# Reading the interface between a minibinder and RPABC3

The starting design is a 91-residue minibinder that lays two helices across the strands and loops of its target, RPABC3 from Blastocladiales, a subunit shared by DNA-directed RNA polymerases I, II and III.

Target sequence: MSRGDTYLFNDLFTIADVDKDGQRFDRVSRLTATSANYNADLILDFNNELYPLKAGDKVTLMLTTSLALNGNAATASVSDSWRDKLPSDPRDLSDEYDYVCHGKCYKMEDEGSSQVSVYISFGGLLLRLKAEFKDLAAFTKGENVYLLMRK

Starting design: GESKSDIYLEFNKRAEELAAKYSEELEKELFDIRLAHRKGKSVEDELKSFRKKMLKYLSGEEREEFLRAFNKYFAGVKKYGKKFFSYKINN

Predicted starting complex, target first:
Amino acid sequence: MSRGDTYLFNDLFTIADVDKDGQRFDRVSRLTATSANYNADLILDFNNELYPLKAGDKVTLMLTTSLALNGNAATASVSDSWRDKLPSDPRDLSDEYDYVCHGKCYKMEDEGSSQVSVYISFGGLLLRLKAEFKDLAAFTKGENVYLLMRK
Amino acid sequence: GESKSDIYLEFNKRAEELAAKYSEELEKELFDIRLAHRKGKSVEDELKSFRKKMLKYLSGEEREEFLRAFNKYFAGVKKYGKKFFSYKINN
């Protein structure tokens, strides 16, 4: 069974706020969350029609370079852009999750105190993940990334 | 009418795709503009510059699509200033 050897980050997050400053868009929300095992701080824009989330929810979140079940990107004939999974598509990691999108890592910033922030864009929906640099060492600027979430 | 999320996503998703097709430098520039805007900085001049550079690559339907989406998005940025799409991203 794959242990997610190709994943970049995987943890349970507790959502602190959703649209704290008021909802600015009808179909896009912004959440903040903290991870259980890495004390990572997440800020994420997400499509709230596809996956409604609220403060207090606990969400398993994975960032990975491949949807292949055995970690092999060559077996994934998934589009390089986000789309809904079709019943006729081959099985992959997205079958295990509720919310899936595809994007790219654009920036890493030093935050001091051995912390870094990774910035990813999923078609304009931004993610910032801030944690100890040792816990984010697998991220590379320019790399394509899948975001997978489930409750 | 057309919602703010539609205007935002139509421009930002398509501009990302077109920039990636033609210029890695412009792809990164677009991301930096978005991040600066989210940090509360004014980005009107940067968006105008981005538009000008993109138009050097675009023609036909791509150009028309880009301009329609840009004009709606830019109007939102002008109307709401630094508060359009800005929010705190670090604590």

Binder helix 1 sits against the target loops around F25 and G124. Helix 2 crosses the strands, where binder F31 settles among target Y106, K107, Y119, S121 and L126. The binder's tail reaches target R24, F25 and R30. All structures and outcomes here are computed predictions, untested by experiment.

## 1. E16Q

Problem: What happens when E16Q removes a negative charge from helix 1?

Solution: The candidate comes out far behind in the prediction. Binder E16 hydrogen-bonds to target S121, while the variant cannot be placed reliably. Glutamine can also form hydrogen bonds, so the charged carboxylate may be what matters.

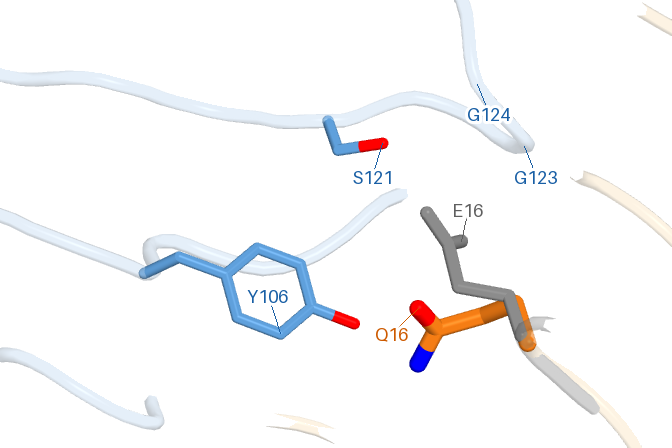
E16Q on the earlier pose near target S121 and G123, with the old side chain gray, the new one orange and target residues blue. Throughout, dashed lines are the polar contacts of just the one model drawn; the text follows the consensus of the predictions, so the two can differ.

## 2. L35K

Problem: Does L35K, a lysine in helix 2, suit the target?

Solution: It is predicted to be very harmful. Binder L35 rests against target Y119, and with lysine no dependable binding arrangement emerges. Leucine's nonpolar shape plausibly fits that ring better.

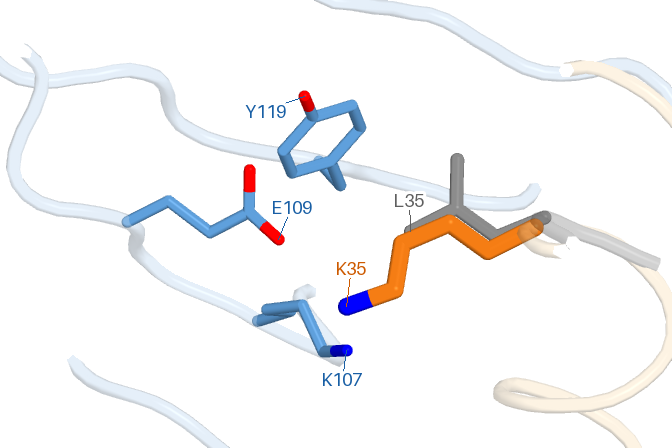
L35K on the earlier pose, beside target K107, E109 and Y119.

## 3. K83L+Y87F

Problem: How does the binder's tail take K83L+Y87F?

Solution: A much weaker binder is expected. Binder K83 only grazes target R24, while Y87 leans on target R24 and R30. With a charge and a hydroxyl gone together, the placement is uncertain, and this candidate cannot separate their effects.

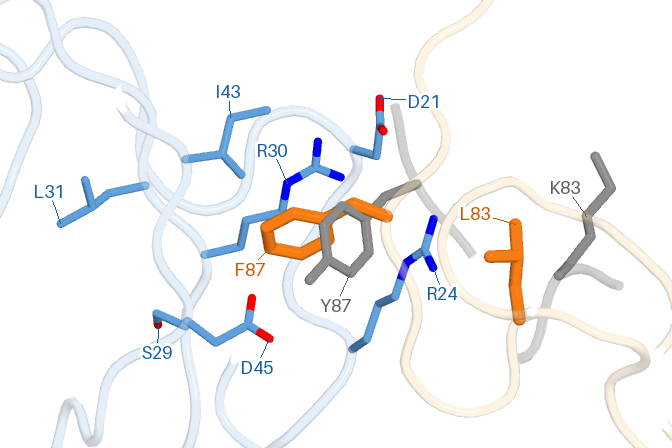
K83L+Y87F on the earlier pose, near target R24, R30 and D45.

## 4. K39I

Problem: What does K39I do in helix 2?

Solution: The prediction puts it far behind. Binder K39 forms a salt bridge with target E109, which isoleucine cannot do. That may be why the variant finds no convincing position.

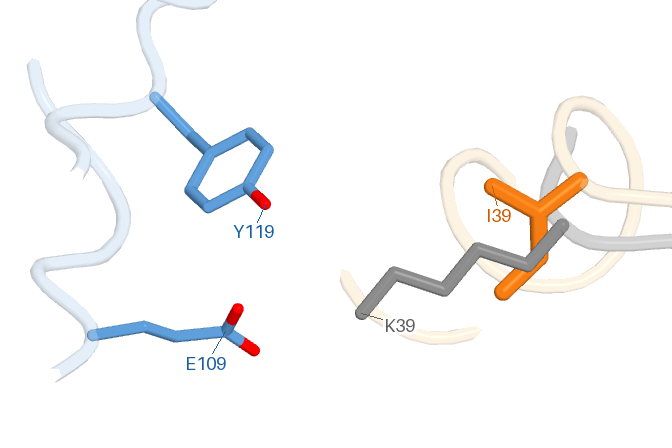
K39I on the earlier pose, beside target E109 and Y119.

## 5. D6V+L35I

Problem: How does D6V+L35I, one change in each helix, fare?

Solution: The pair is predicted to be strongly harmful. Binder D6 pairs with target R27, and binder L35 touches target Y119; the new contacts are unresolved. Valine cannot keep the salt bridge, and both replacements branch near the backbone, which helices tend to dislike.

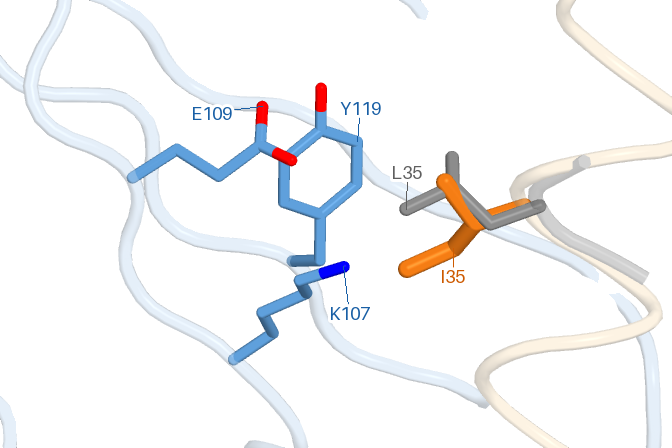
L35I with target K107, E109 and Y119.

## 6. E16H+E27W

Problem: What if E16H+E27W replaces two helical glutamates with rings?

Solution: The candidate falls far behind in the prediction, with no trustworthy placement. Binder E16 hydrogen-bonds to target S121, while E27 makes a salt bridge to target K104 and a hydrogen bond to Y106. Lost charge or added bulk at either site could be responsible.

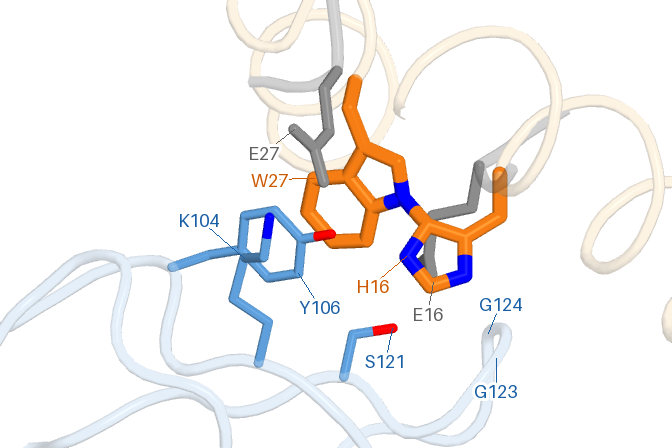
E16H+E27W on the earlier pose, near target K104, Y106 and S121.

## 7. D6E+Y8L+L35F

Problem: What comes of resizing three helical side chains with D6E+Y8L+L35F?

Solution: This is expected to be a far weaker binder. Binder Y8 lies against target F25 and hydrogen-bonds to the G124 backbone, a bond leucine's side chain cannot make. The other changes might disturb the fit at target R27 and Y119, but the modelled complex is too uncertain to tell.

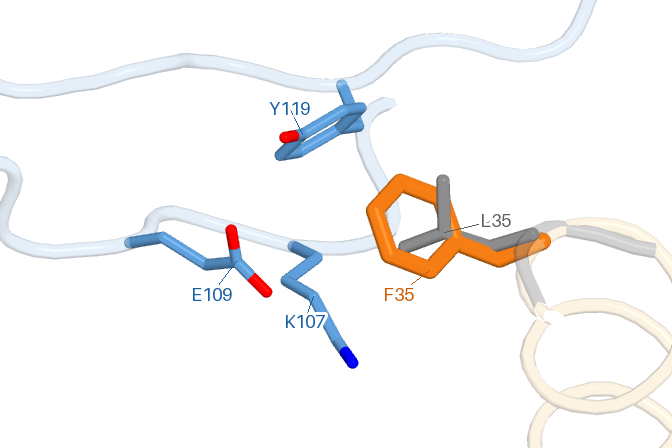
L35F on the earlier pose, beside target K107, E109 and Y119.

## 8. S5N+K13I+N91A

Problem: How do helix 1 and the tail respond to S5N+K13I+N91A?

Solution: The set is predicted to be very harmful, leaving the docking unclear. Binder S5 hydrogen-bonds to target D26 and R27, K13 touches target G123, and N91 skims target R128. Asparagine may crowd serine's spot, though no change is isolated.

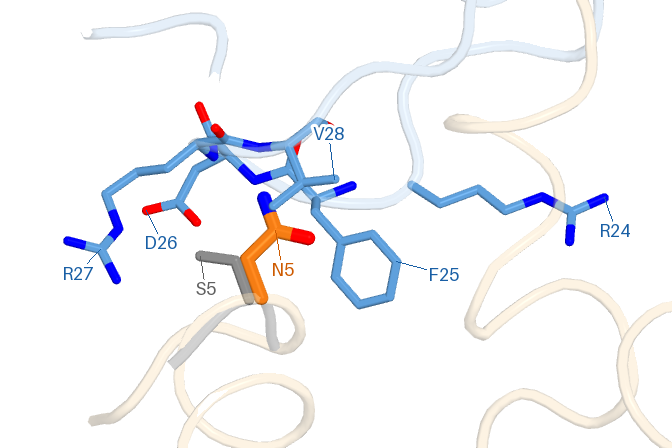
S5N on the earlier pose, beside target F25, D26 and R27.

## 9. L9M

Problem: Does L9M in helix 1 make a difference?

Solution: It comes out behind in the prediction. Methionine contacts target L125 just as leucine does, so the contacts do not explain the drop.

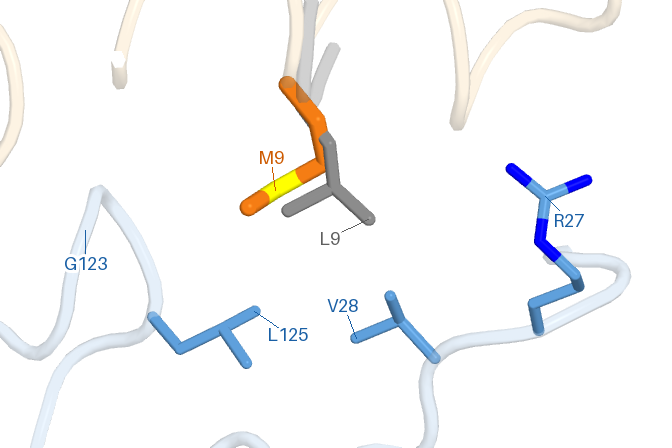
L9M with target R27, V28, G123 and L125.

## 10. K4R+K39V

Problem: What follows when K4R+K39V replaces a lysine in each helix?

Solution: The expectation is a much weaker binder, with no settled position. Binder K4 lies along target F25, and arginine keeps its charge. Valine, like isoleucine earlier, cannot pair with target E109, a plausible but unproven cause.

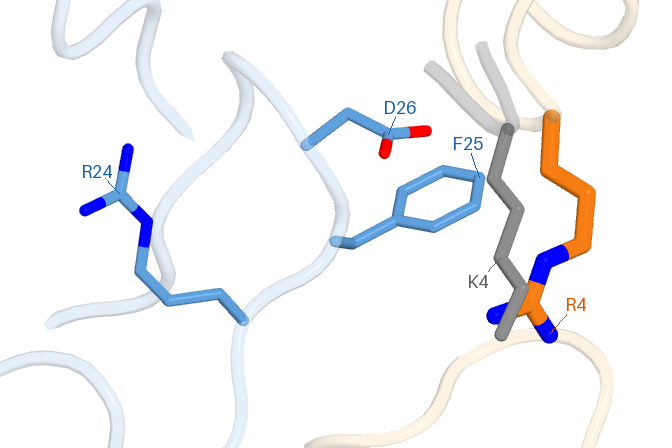
K4R with target R24, F25 and D26.

## 11. S3T+K88Y

Problem: What is the effect of S3T+K88Y, in loops at opposite ends of the binder?

Solution: It lands far behind in the prediction, and the start remains the running best. Binder S3 hydrogen-bonds to target D26, while K88 hardly reaches target R30. Threonine keeps a hydroxyl and the new contacts cannot be read, so the cause stays open.

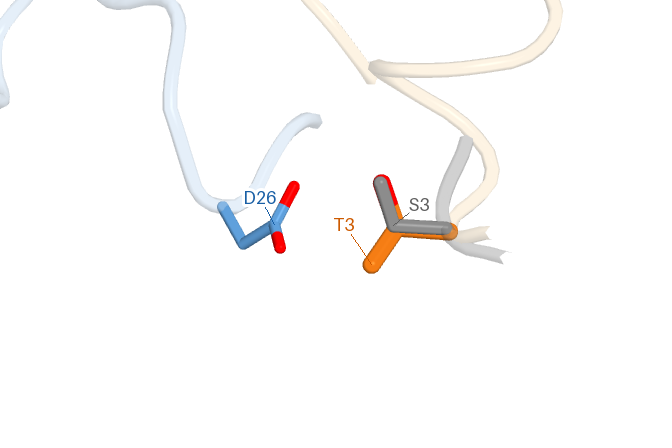
S3T on the earlier pose, beside target D26.

## 12. Y87F

Problem: How does the tail change Y87F do alone?

Solution: It comes out ahead in the prediction and becomes the running best. Tyrosine leans on target R24 and R30; phenylalanine sits against R30 and D45, and its backbone hydrogen-bonds to R30. Elsewhere, target D26 gains packing from binder S3 and a hydrogen bond from the binder K4 backbone. Losing the hydroxyl may let the tail reseat. The result also points to K83L, alone or in combination, as the trouble in candidate 3.

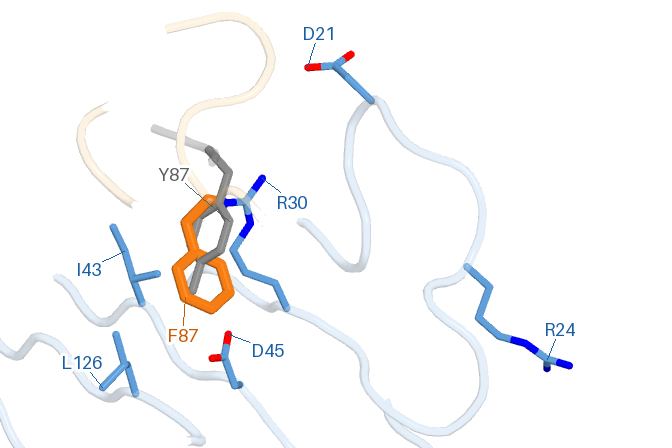
Y87F with target R24, R30 and D45.

## 13. R34Q+I89E

Problem: With F87 in place, what does R34Q+I89E do in helix 2 and the tail?

Solution: The pair is predicted to be helpful and is carried forward. Binder Q34 keeps arginine's hydrogen bond to target S121 but stops touching G124. Binder I89 by now only brushes target R30, and E89 has no steady partner.

The binder also loses K13's contact with target G123, E27's hydrogen bond to target Y106 and D32's salt bridge to target K107, so the contacts do not explain the gain. A shorter, neutral side chain may suit position 34, but neither change is tested alone.

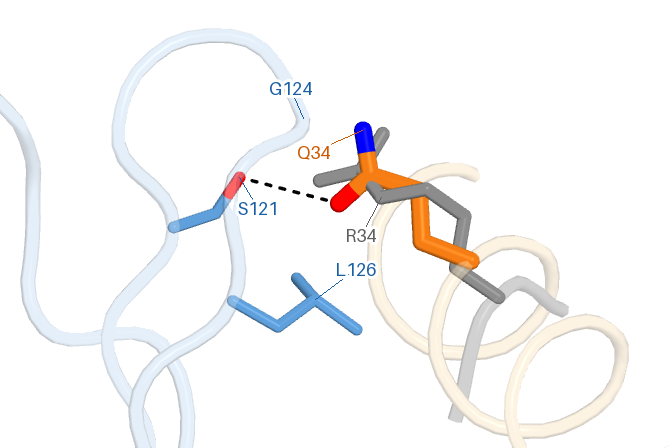
R34Q with target S121, G124 and L126.

## 14. K4P+L9Q+F87Y

Problem: What happens when K4P+L9Q+F87Y alters helix 1 and restores the tail's tyrosine?

Solution: The result is expected to be a stronger binder and takes over as the running best. Binder K4 touches target F25 and makes a backbone hydrogen bond to D26, whereas P4 nestles against D26. Binder Q9 keeps leucine's contact with target L125. Binder F87, which by now rests on target F25, gives way to a tyrosine that only skims that loop.

Nearby, binder S3 trades packing for a hydrogen bond with target D26, and binder S5 gains contact with target V28 and a hydrogen bond to the R27 backbone. Binder F31 loses target L126. Proline often suits a helix's first turn and may steady this end, though the credit belongs to the whole set.

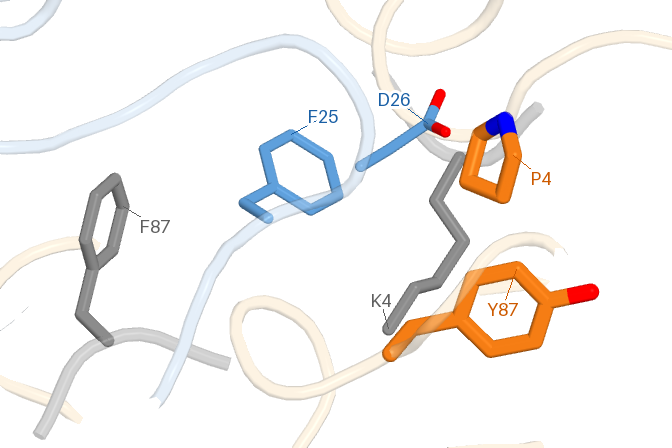
K4P and F87Y near target F25 and D26, with the old binder laid onto the new pose.

## 15. E27K

Problem: How does the charge reversal E27K in helix 2 turn out?

Solution: It is predicted to be highly harmful, so the running best stands. Binder E27 forms a salt bridge with target K104 and lies against Y106. Lysine holds no lasting contact, and the binder sits differently. Repulsion from target K104 is a likely reason.

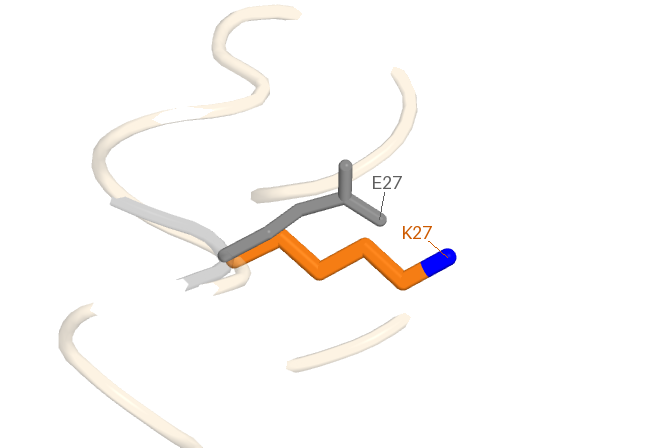
E27K with the old binder laid onto the new pose and no target residue near enough to draw.

## What the predictions favor

The overall best is candidate 14, which differs from the start by K4P+L9Q+R34Q+I89E. It comes out far ahead of the start in the prediction, with a confidently modelled interface.

Final design: GESPSDIYQEFNKRAEELAAKYSEELEKELFDIQLAHRKGKSVEDELKSFRKKMLKYLSGEEREEFLRAFNKYFAGVKKYGKKFFSYKENN

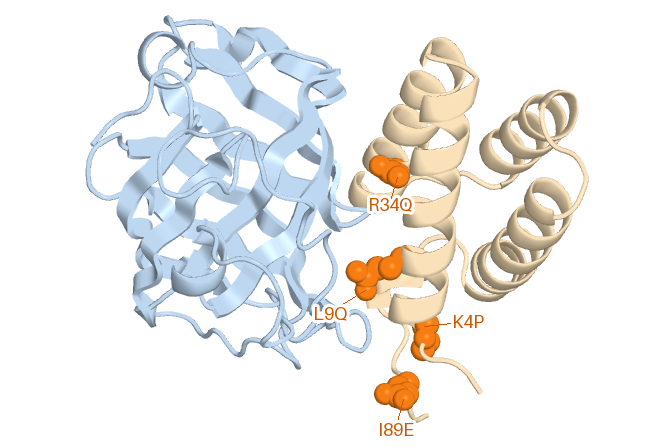
The final complex, with the target pale blue, the binder pale orange and side chains that differ from the start as orange spheres.

At the target's F25 to V28 stretch, the predictions favor small hydrogen-bonding side chains at binder S3 and S5, an acid at D6 facing target R27, and aromatic rings at Y8, F84 and F85 around target F25. Proline at binder position 4 and glutamine at 9 do well as part of a set, while methionine at 9 does worse than leucine.

Across the strands, they favor glutamates at binder 16 and 27, facing target S121 and K104, and a hydrogen-bonding side chain such as glutamine at 34. Nonpolar binder F31 and L35 cover the patch around target Y106 and Y119. Several of these preferences rest on modelled contacts or grouped changes alone.

The clearest things to avoid in the binder are neutralizing E16, reversing the charge of E27, and putting lysine at 35 or isoleucine at 39, although K39's salt bridge is absent from the final model. That model also leaves like charges close together, binder R38 by target R30 and binder E89 by target D26, so those pairings are not features to copy.